# Editing a nanobody against the Vsr endonuclease

A tryptophan stands out at this site on Vsr, the DNA mismatch endonuclease of Acidisoma cellulosilyticum: two loops of our starting nanobody, CDR1 and CDR3, both meet it. The structures and binding effects described here are model predictions, not experimental findings.

Target sequence: MAAIRTGNTKPELAVRRALHARGFRYRLHVKALPGTPDLVMPGRRVAVFVHGCFWHGCLKCDRGIRRPKENAEFWAKKLTQNQARDSRNVVDLQALGWRVVTFWECDTRSKEKLESAIDGLQTFVRV

Starting nanobody: QVQLQESGGGLVQAGGSLRLSCAASAAPSRIYVMGWYRQAPGKERAAAAAADSDGDTLAADSVKGRFTISRDNAKNTVYLQMNSLKPEDTAVYYCAAFDDYDIEHIYWGQGTQVTVSS

Structure prediction before any mutation:
Amino acid sequence: MAAIRTGNTKPELAVRRALHARGFRYRLHVKALPGTPDLVMPGRRVAVFVHGCFWHGCLKCDRGIRRPKENAEFWAKKLTQNQARDSRNVVDLQALGWRVVTFWECDTRSKEKLESAIDGLQTFVRV
Amino acid sequence: QVQLQESGGGLVQAGGSLRLSCAASAAPSRIYVMGWYRQAPGKERAAAAAADSDGDTLAADSVKGRFTISRDNAKNTVYLQMNSLKPEDTAVYYCAAFDDYDIEHIYWGQGTQVTVSS
């Protein structure tokens, strides 16, 4: 009964619940798509990622710009690797005709920020 | 809390191989990176290799080409295959786990001794 826990994180669940409350329909963890987006809206051709701010390099908050002093070169290479992968996934999805939306961990830390981020998505998908 | 169980350390002659493993006791949705640090006598603990849940890996320059990290996400287990071992690789090797969202706390294993004789 062991479950693979590479998805369903707390920020991911917050985004899903907020989208559900607004009546959005989506599918989870579609592996056929580049980067295995956390959720997709197939009828709208929208792919959604929910990124941790530190590991993916968020530009909006302290966690995303913080760099460790110890083993700095090693971790800088890892963060660069992550960001390069994220960029390739966006490019590949766009080439397949998908629009890509990224929510950041920090967007989910308060109800106000989460609702604002979802408002932005709602405008983006124009429904 | 994540608990890490390490195995596979020991004594080996130079040129030999060892395989370390580390299993996380929980199936936490929040472990993004697992890896190995090592601490040689009189030195600071240093990152040796890391694997993320998206399938990417990284090895420190000092072990690149000799150490290979791999990860089984279904088992929350990371492995370190250490080949062409040198006396300089003698160290306590620590498994480490890093949360997606609580990066300020690193979960550490107890450490396993690797001793490479010349």
């Amino acid at each position: 009964m062991a479950a693979i826990r590479t998805g369903n994180t707390k920020p991911e669940l917050a985004v899903r619940r907020a989208l559900h409350a607004r009546g959005f329909r989506y599918r989870l963890h579609v592996k056929a798509l580049p980067g295995t987006p956390d959720l997709v809206m197939p009828g709208r051709r929208v792919a959604v990622f929910v990124h941790g701010c530190f590991w993916h390099g968020c530009l909006k908050c302290d966690r995303g710009i913080r760099r460790p002093k110890e083993n700095a070169e090693f971790w800088a290479k890892k963060l660069t690797q992550n960001q390069a992968r994220d960029s390739r996934n966006v490019v590949d999805l766009q080439a397949l005709g998908w629009r890509v939306v990224t929510f950041w961990e920090c967007d989910t830390r308060s109800k106000e920020k989460l609702e604002s981020a979802i408002d932005g998505l709602q405008t983006f998908v124009r429904v | 809390q994540v608990q890490l169980q390490e195995s596979g350390g020991g004594l080996v002659q130079a040129g030999g191989s060892l395989r370390l493993s580390c299993a996380a006791s929980a199936a936490p949705s929040r472990i993004y990176v697992m890896g190995w640090y090592r601490q040689a006598p009189g030195k600071e603990r240093a990152a040796a290799a890391a694997a993320d849940s998206d399938g990417d890996t990284l090895a420190a320059d000092s072990v690149k080409g000799r150490f290979t990290i791999s990860r089984d996400n279904a088992k929350n287990t990371v492995y370190l295959q250490m080949n062409s071992l040198k006396p300089e690789d003698t160290a306590v090797y620590y498994c480490a786990a890093f949360d997606d969202y609580d990066i300020e706390h690193i979960y550490w294993g107890q450490g396993t001794q690797v001793t490479v004789s010349s």

That tryptophan is the target's Trp55, numbering each chain sequentially rather than by an antibody scheme. Each round edits the running best, initially the starting nanobody.

1. A50G and D52E alter CDR2, where Ala50 rests against the target's Phe74 and Trp75, and Asp52 forms salt bridges with its Lys78 and Arg85. Would you expect a stronger or weaker binder? Far weaker, by prediction. No reliable pose emerges. Glycine may leave a gap, or the longer glutamate may misplace its charge.

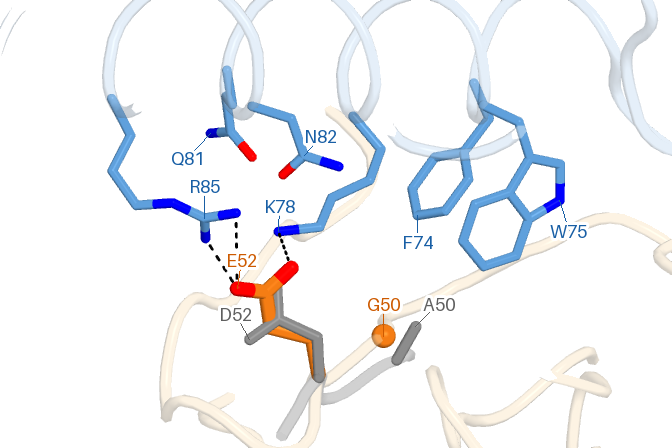
A50G and D52E near target Phe74, Trp75, Lys78 and Arg85, with old side chains gray, new ones orange and target residues blue. In every panel, a dashed line is a polar contact in that particular model; the description keeps to bonds found in a majority of the models.

2. F98L and E104S change CDR3, where Phe98 touches the target's Trp55 and Trp75, and Glu104 pairs with its Arg66. Is this variant predicted to bind worse than the running best? Yes, much worse. In a different pose, Leu98 meets target Phe54 and Pro68, while Ser104 makes a backbone hydrogen bond with target Lys69. Losing the packing on both tryptophans may contribute.

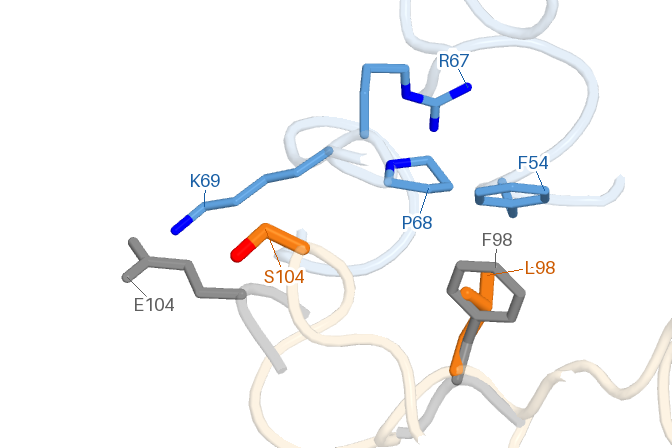
F98L and E104S with target Phe54, Pro68 and Lys69.

3. Y32H replaces a tyrosine that lies against target Trp55 and hydrogen-bonds to target Arg85, while D100V replaces an aspartate that grazes target Gly52 and Trp55. Which way does predicted affinity move? Sharply downward. The variant cannot be placed with confidence. Histidine may be too small to do both of the tyrosine's jobs, though the valine could also matter.

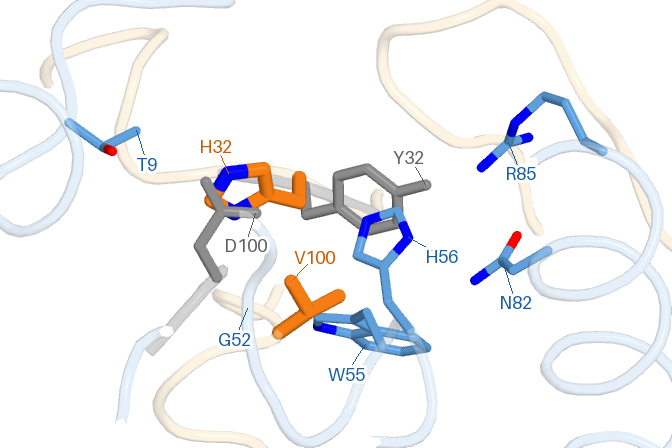
Y32H and D100V with target Gly52, Trp55 and Arg85.

4. Y32R and D100Y replace the same two neighbors of target Trp55. True or false: this variant and the running best bind about equally? False; it is predicted to bind far worse. The pose shifts, with Arg32 pairing with target Glu105 and Tyr100 hydrogen-bonding to target Arg63. Meanwhile, the binder's Tyr101 loses its backbone bond to Arg63 and its Ile103 leaves Trp55. The new polar contacts apparently cannot compensate.

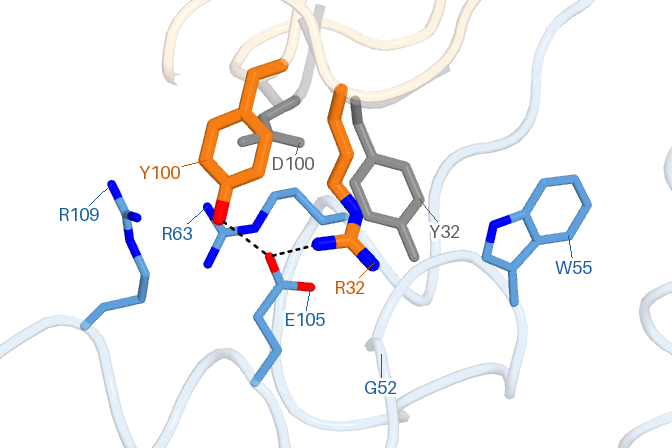
Y32R and D100Y with target Trp55, Arg63 and Glu105.

5. L58Y and I103F introduce aromatic rings. Leu58 sits against the target's Phe74, Lys77 and Lys78, and Ile103 against its Phe54 and Trp55. Is the variant predicted to be the better binder? No, far worse. Tyr58 keeps Phe74 and Lys78 but loses Lys77, while Phe103 keeps its partners and adds target Pro68. These modest changes do not explain so large a drop.

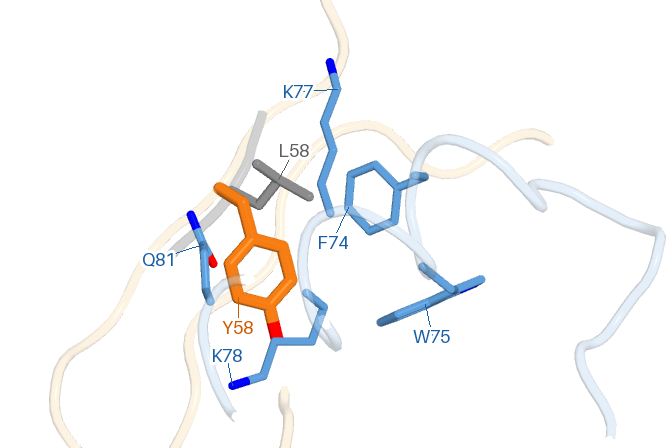
L58Y with target Phe74, Lys77 and Lys78.

6. A50W enlarges the alanine beside target Phe74 and Trp75, and D99I replaces an aspartate whose backbone hydrogen-bonds to target Trp55. Would you call the result stronger or weaker? Much weaker in the prediction, with no dependable pose. A tryptophan plausibly crowds the target's rings, although the effect of D99I cannot be separated out.

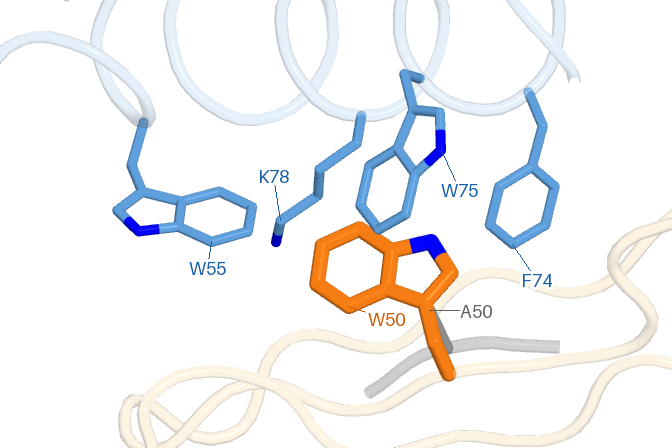
A50W with target Trp55, Phe74 and Trp75.

7. D52S and E104Q neutralize two acids, the first paired with target Lys78 and Arg85, the second with target Arg66. Is modelled binding worse than for the running best? Yes, by a wide margin. The nanobody sits differently, with Ser52 hydrogen-bonding to target Trp55, and Gln104 to the target's Arg66 and Arg67 backbone. Some of the lost salt bridges probably helped set the original orientation.

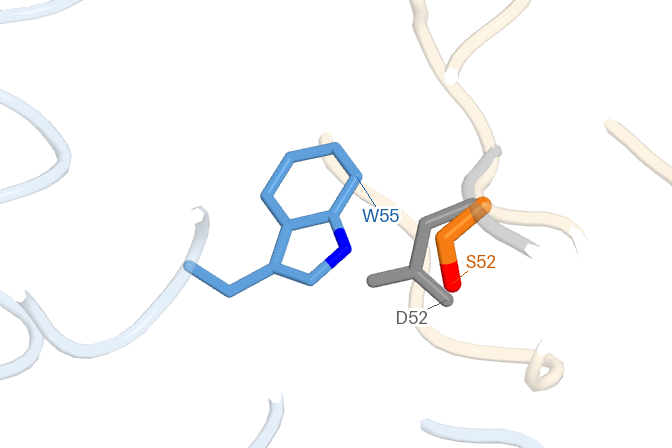
D52S with target Trp55.

8. L58K puts a positive charge where leucine touches target Phe74, Lys77 and Lys78. Y101L removes a ring lying against target Pro11, Gly52 and Glu105. Where does predicted affinity go? Steeply down, and the pose becomes uncertain. Repulsion among the lysines and lost ring packing are both reasonable suspects.

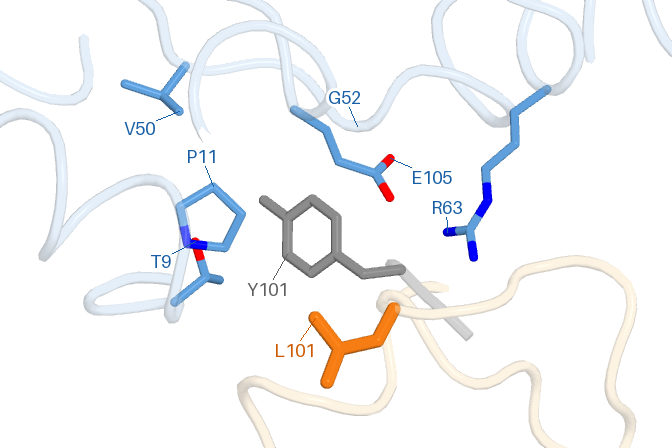
Y101L with target Pro11, Gly52 and Glu105.

9. R30N changes an arginine that only brushes target Lys10, and F98L again replaces the ring touching target Trp55 and Trp75. The claim is that binding stays about equal: true or false? True, as predicted, so the running best stays. Asn30 has no lasting contact, while Leu98 reaches both tryptophans. Leucine therefore seems adequate here, and round 2 is hard to blame on F98L alone.

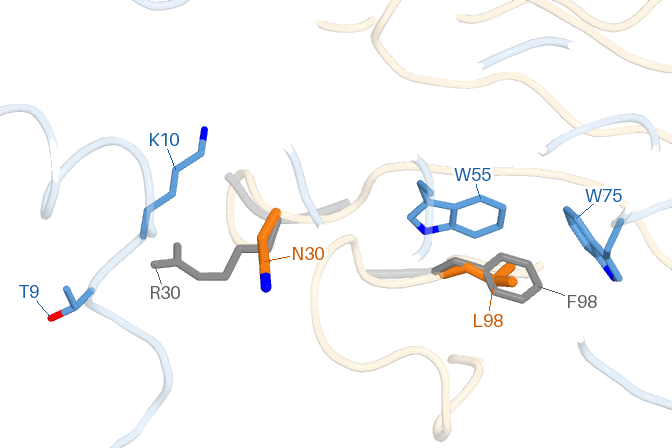
F98L and R30N with target Lys10, Trp55 and Trp75.

10. D100R reverses a charge at the edge of target Gly52 and Trp55, and E104G removes the side chain paired with target Arg66. Is this predicted to be the better binder? Yes, and both edits carry forward. Arg100 still only skims the same residues, and Gly104 makes no stable contact, so these contacts do not explain the gain. Altered loop flexibility or charge might, and the Arg66 salt bridge appears dispensable.

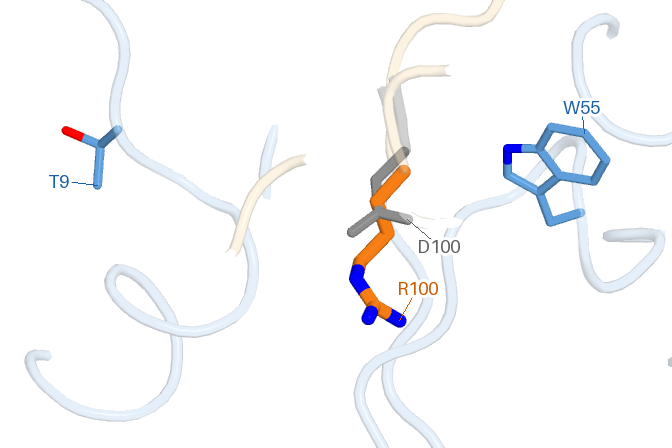
D100R with target Thr9 and Trp55.

11. Y32L removes the ring against target Trp55, while L58F adds one where leucine meets target Phe74, Lys77 and Lys78. Stronger or weaker? Predicted binding is far weaker, and no convincing pose appears. Both replacements are hydrophobic, which suggests that shape or the tyrosine's hydroxyl matters beyond simple greasiness.

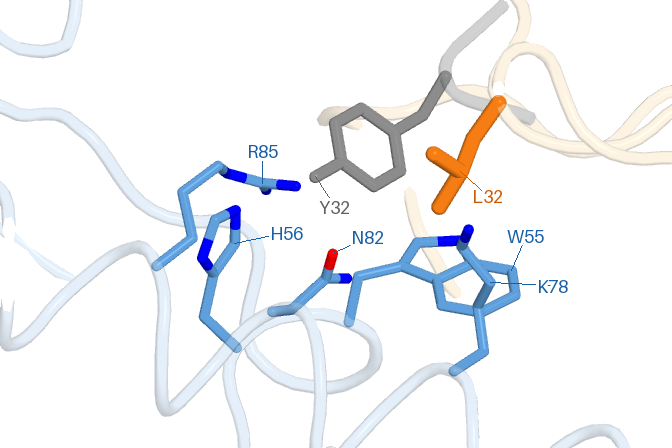
Y32L with target Trp55 and Arg85.

12. D52N neutralizes the partner of target Lys78 and Arg85. Y101F takes the hydroxyl off the ring beside target Pro11, Gly52 and Glu105. Does this variant bind worse than the running best? Yes, it is computed to be far worse, with no trustworthy pose. Lost charge at binder position 52 would fit round 7, but the hydroxyl may count too.

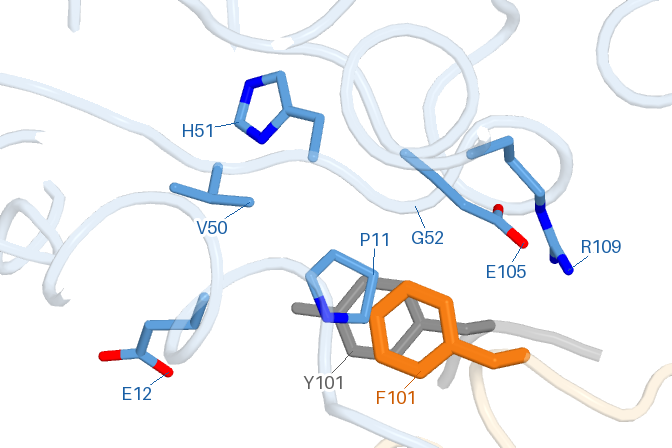
Y101F with target Pro11, Glu12, Gly52 and Glu105.

13. L58Y again replaces the leucine on target Phe74, Lys77 and Lys78, and I103V shortens an isoleucine now touching target Phe54 and Arg66. In which direction does computed affinity move? A long way down. There is no reliable pose to inspect, but the tyrosine shared with round 5 may fit poorly. Both rounds also change Ile103, so the cause stays open.

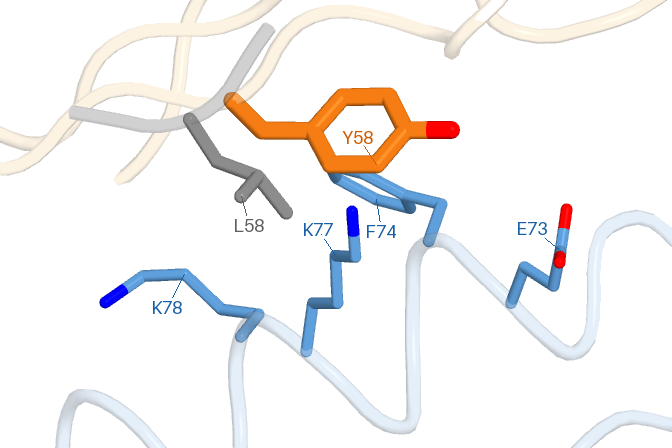
L58Y with target Glu73, Phe74, Lys77 and Lys78.

14. R30S shortens the arginine grazing target Lys10, and A50V enlarges the alanine on target Phe74 and Trp75. True or false: binding is about unchanged? False; the variant is predicted to bind better and becomes the running best. Ser30 still just brushes Lys10, and Val50 rests on Phe74. The binder's Arg100 gains a backbone hydrogen bond to target Trp55, while its positions 33 and 50 lose their packing against Trp75. Valine may seat the interface more favorably, though neither edit is tested alone.

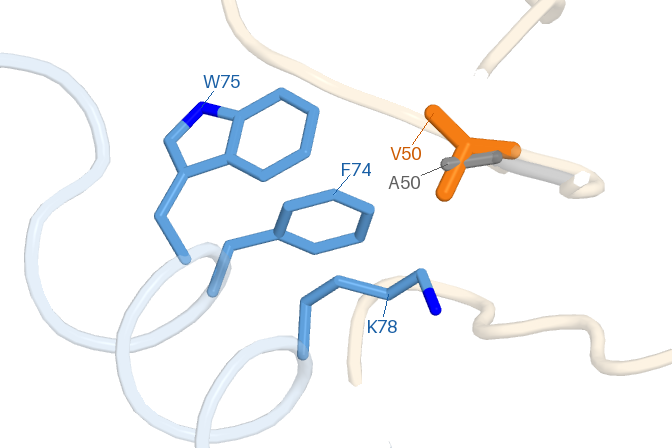
A50V with target Phe74, Trp75 and Lys78.

15. V50T makes the valine on target Phe74 more polar, and L58V shortens the leucine touching that ring and target Lys77 and Lys78. Is the variant predicted to bind better? No, far worse, with its placement unresolved. Either edit could weaken the hydrophobic cover over Phe74.

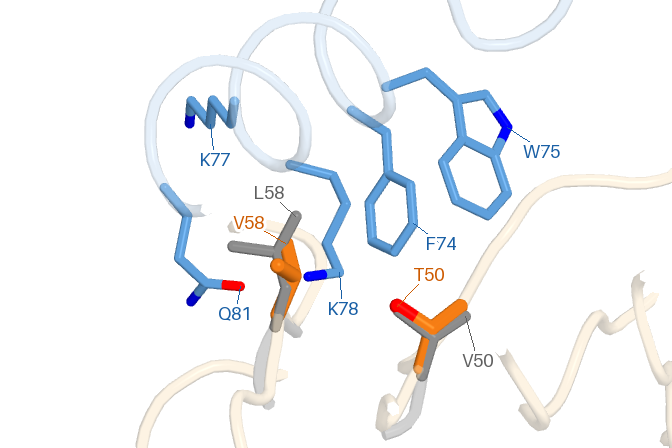
V50T and L58V with target Phe74, Lys77 and Lys78.

The best design overall comes from round 14 and carries R30S, A50V, D100R and E104G. It is predicted to bind better than the start, through a confidently modelled interface.

Final nanobody: QVQLQESGGGLVQAGGSLRLSCAASAAPSSIYVMGWYRQAPGKERAAAAVADSDGDTLAADSVKGRFTISRDNAKNTVYLQMNSLKPEDTAVYYCAAFDRYDIGHIYWGQGTQVTVSS

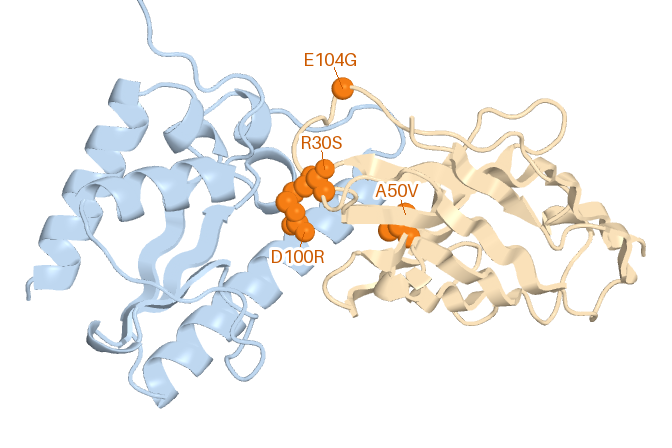
The final complex, with the target pale blue, the binder pale orange and side chains that differ from the start as orange spheres.

So what does Vsr want from a binder? The predictions favor closely fitted cover for its aromatic residues. The binder's Tyr32, Val33 and Phe98 lie against target Trp55, which also hydrogen-bonds to the CDR3 backbone, while its Tyr37 and Phe98 meet target Trp75. Leucine can also serve at 98 in one pairing. Target Phe74 suits a small hydrophobic residue at binder position 50, valine in the best design, and leucine at 58.

They also favor the binder's Asp52, Asp54 and Asp56 around target Arg85, its Ile103 against target Phe54, and its Tyr101, which in the final model rests on target Pro11 and hydrogen-bonds to target Glu12. The room for improvement appears at the loosely engaged binder positions 30, 100 and 104, together with modest growth at 50.

Because the edits come in pairs, individual cautions are inferences. Still, the predictions argue against glycine, tryptophan or threonine at binder position 50, and against replacing Tyr32, Asp52, Leu58, Tyr101 or Ile103, even with close chemical relatives.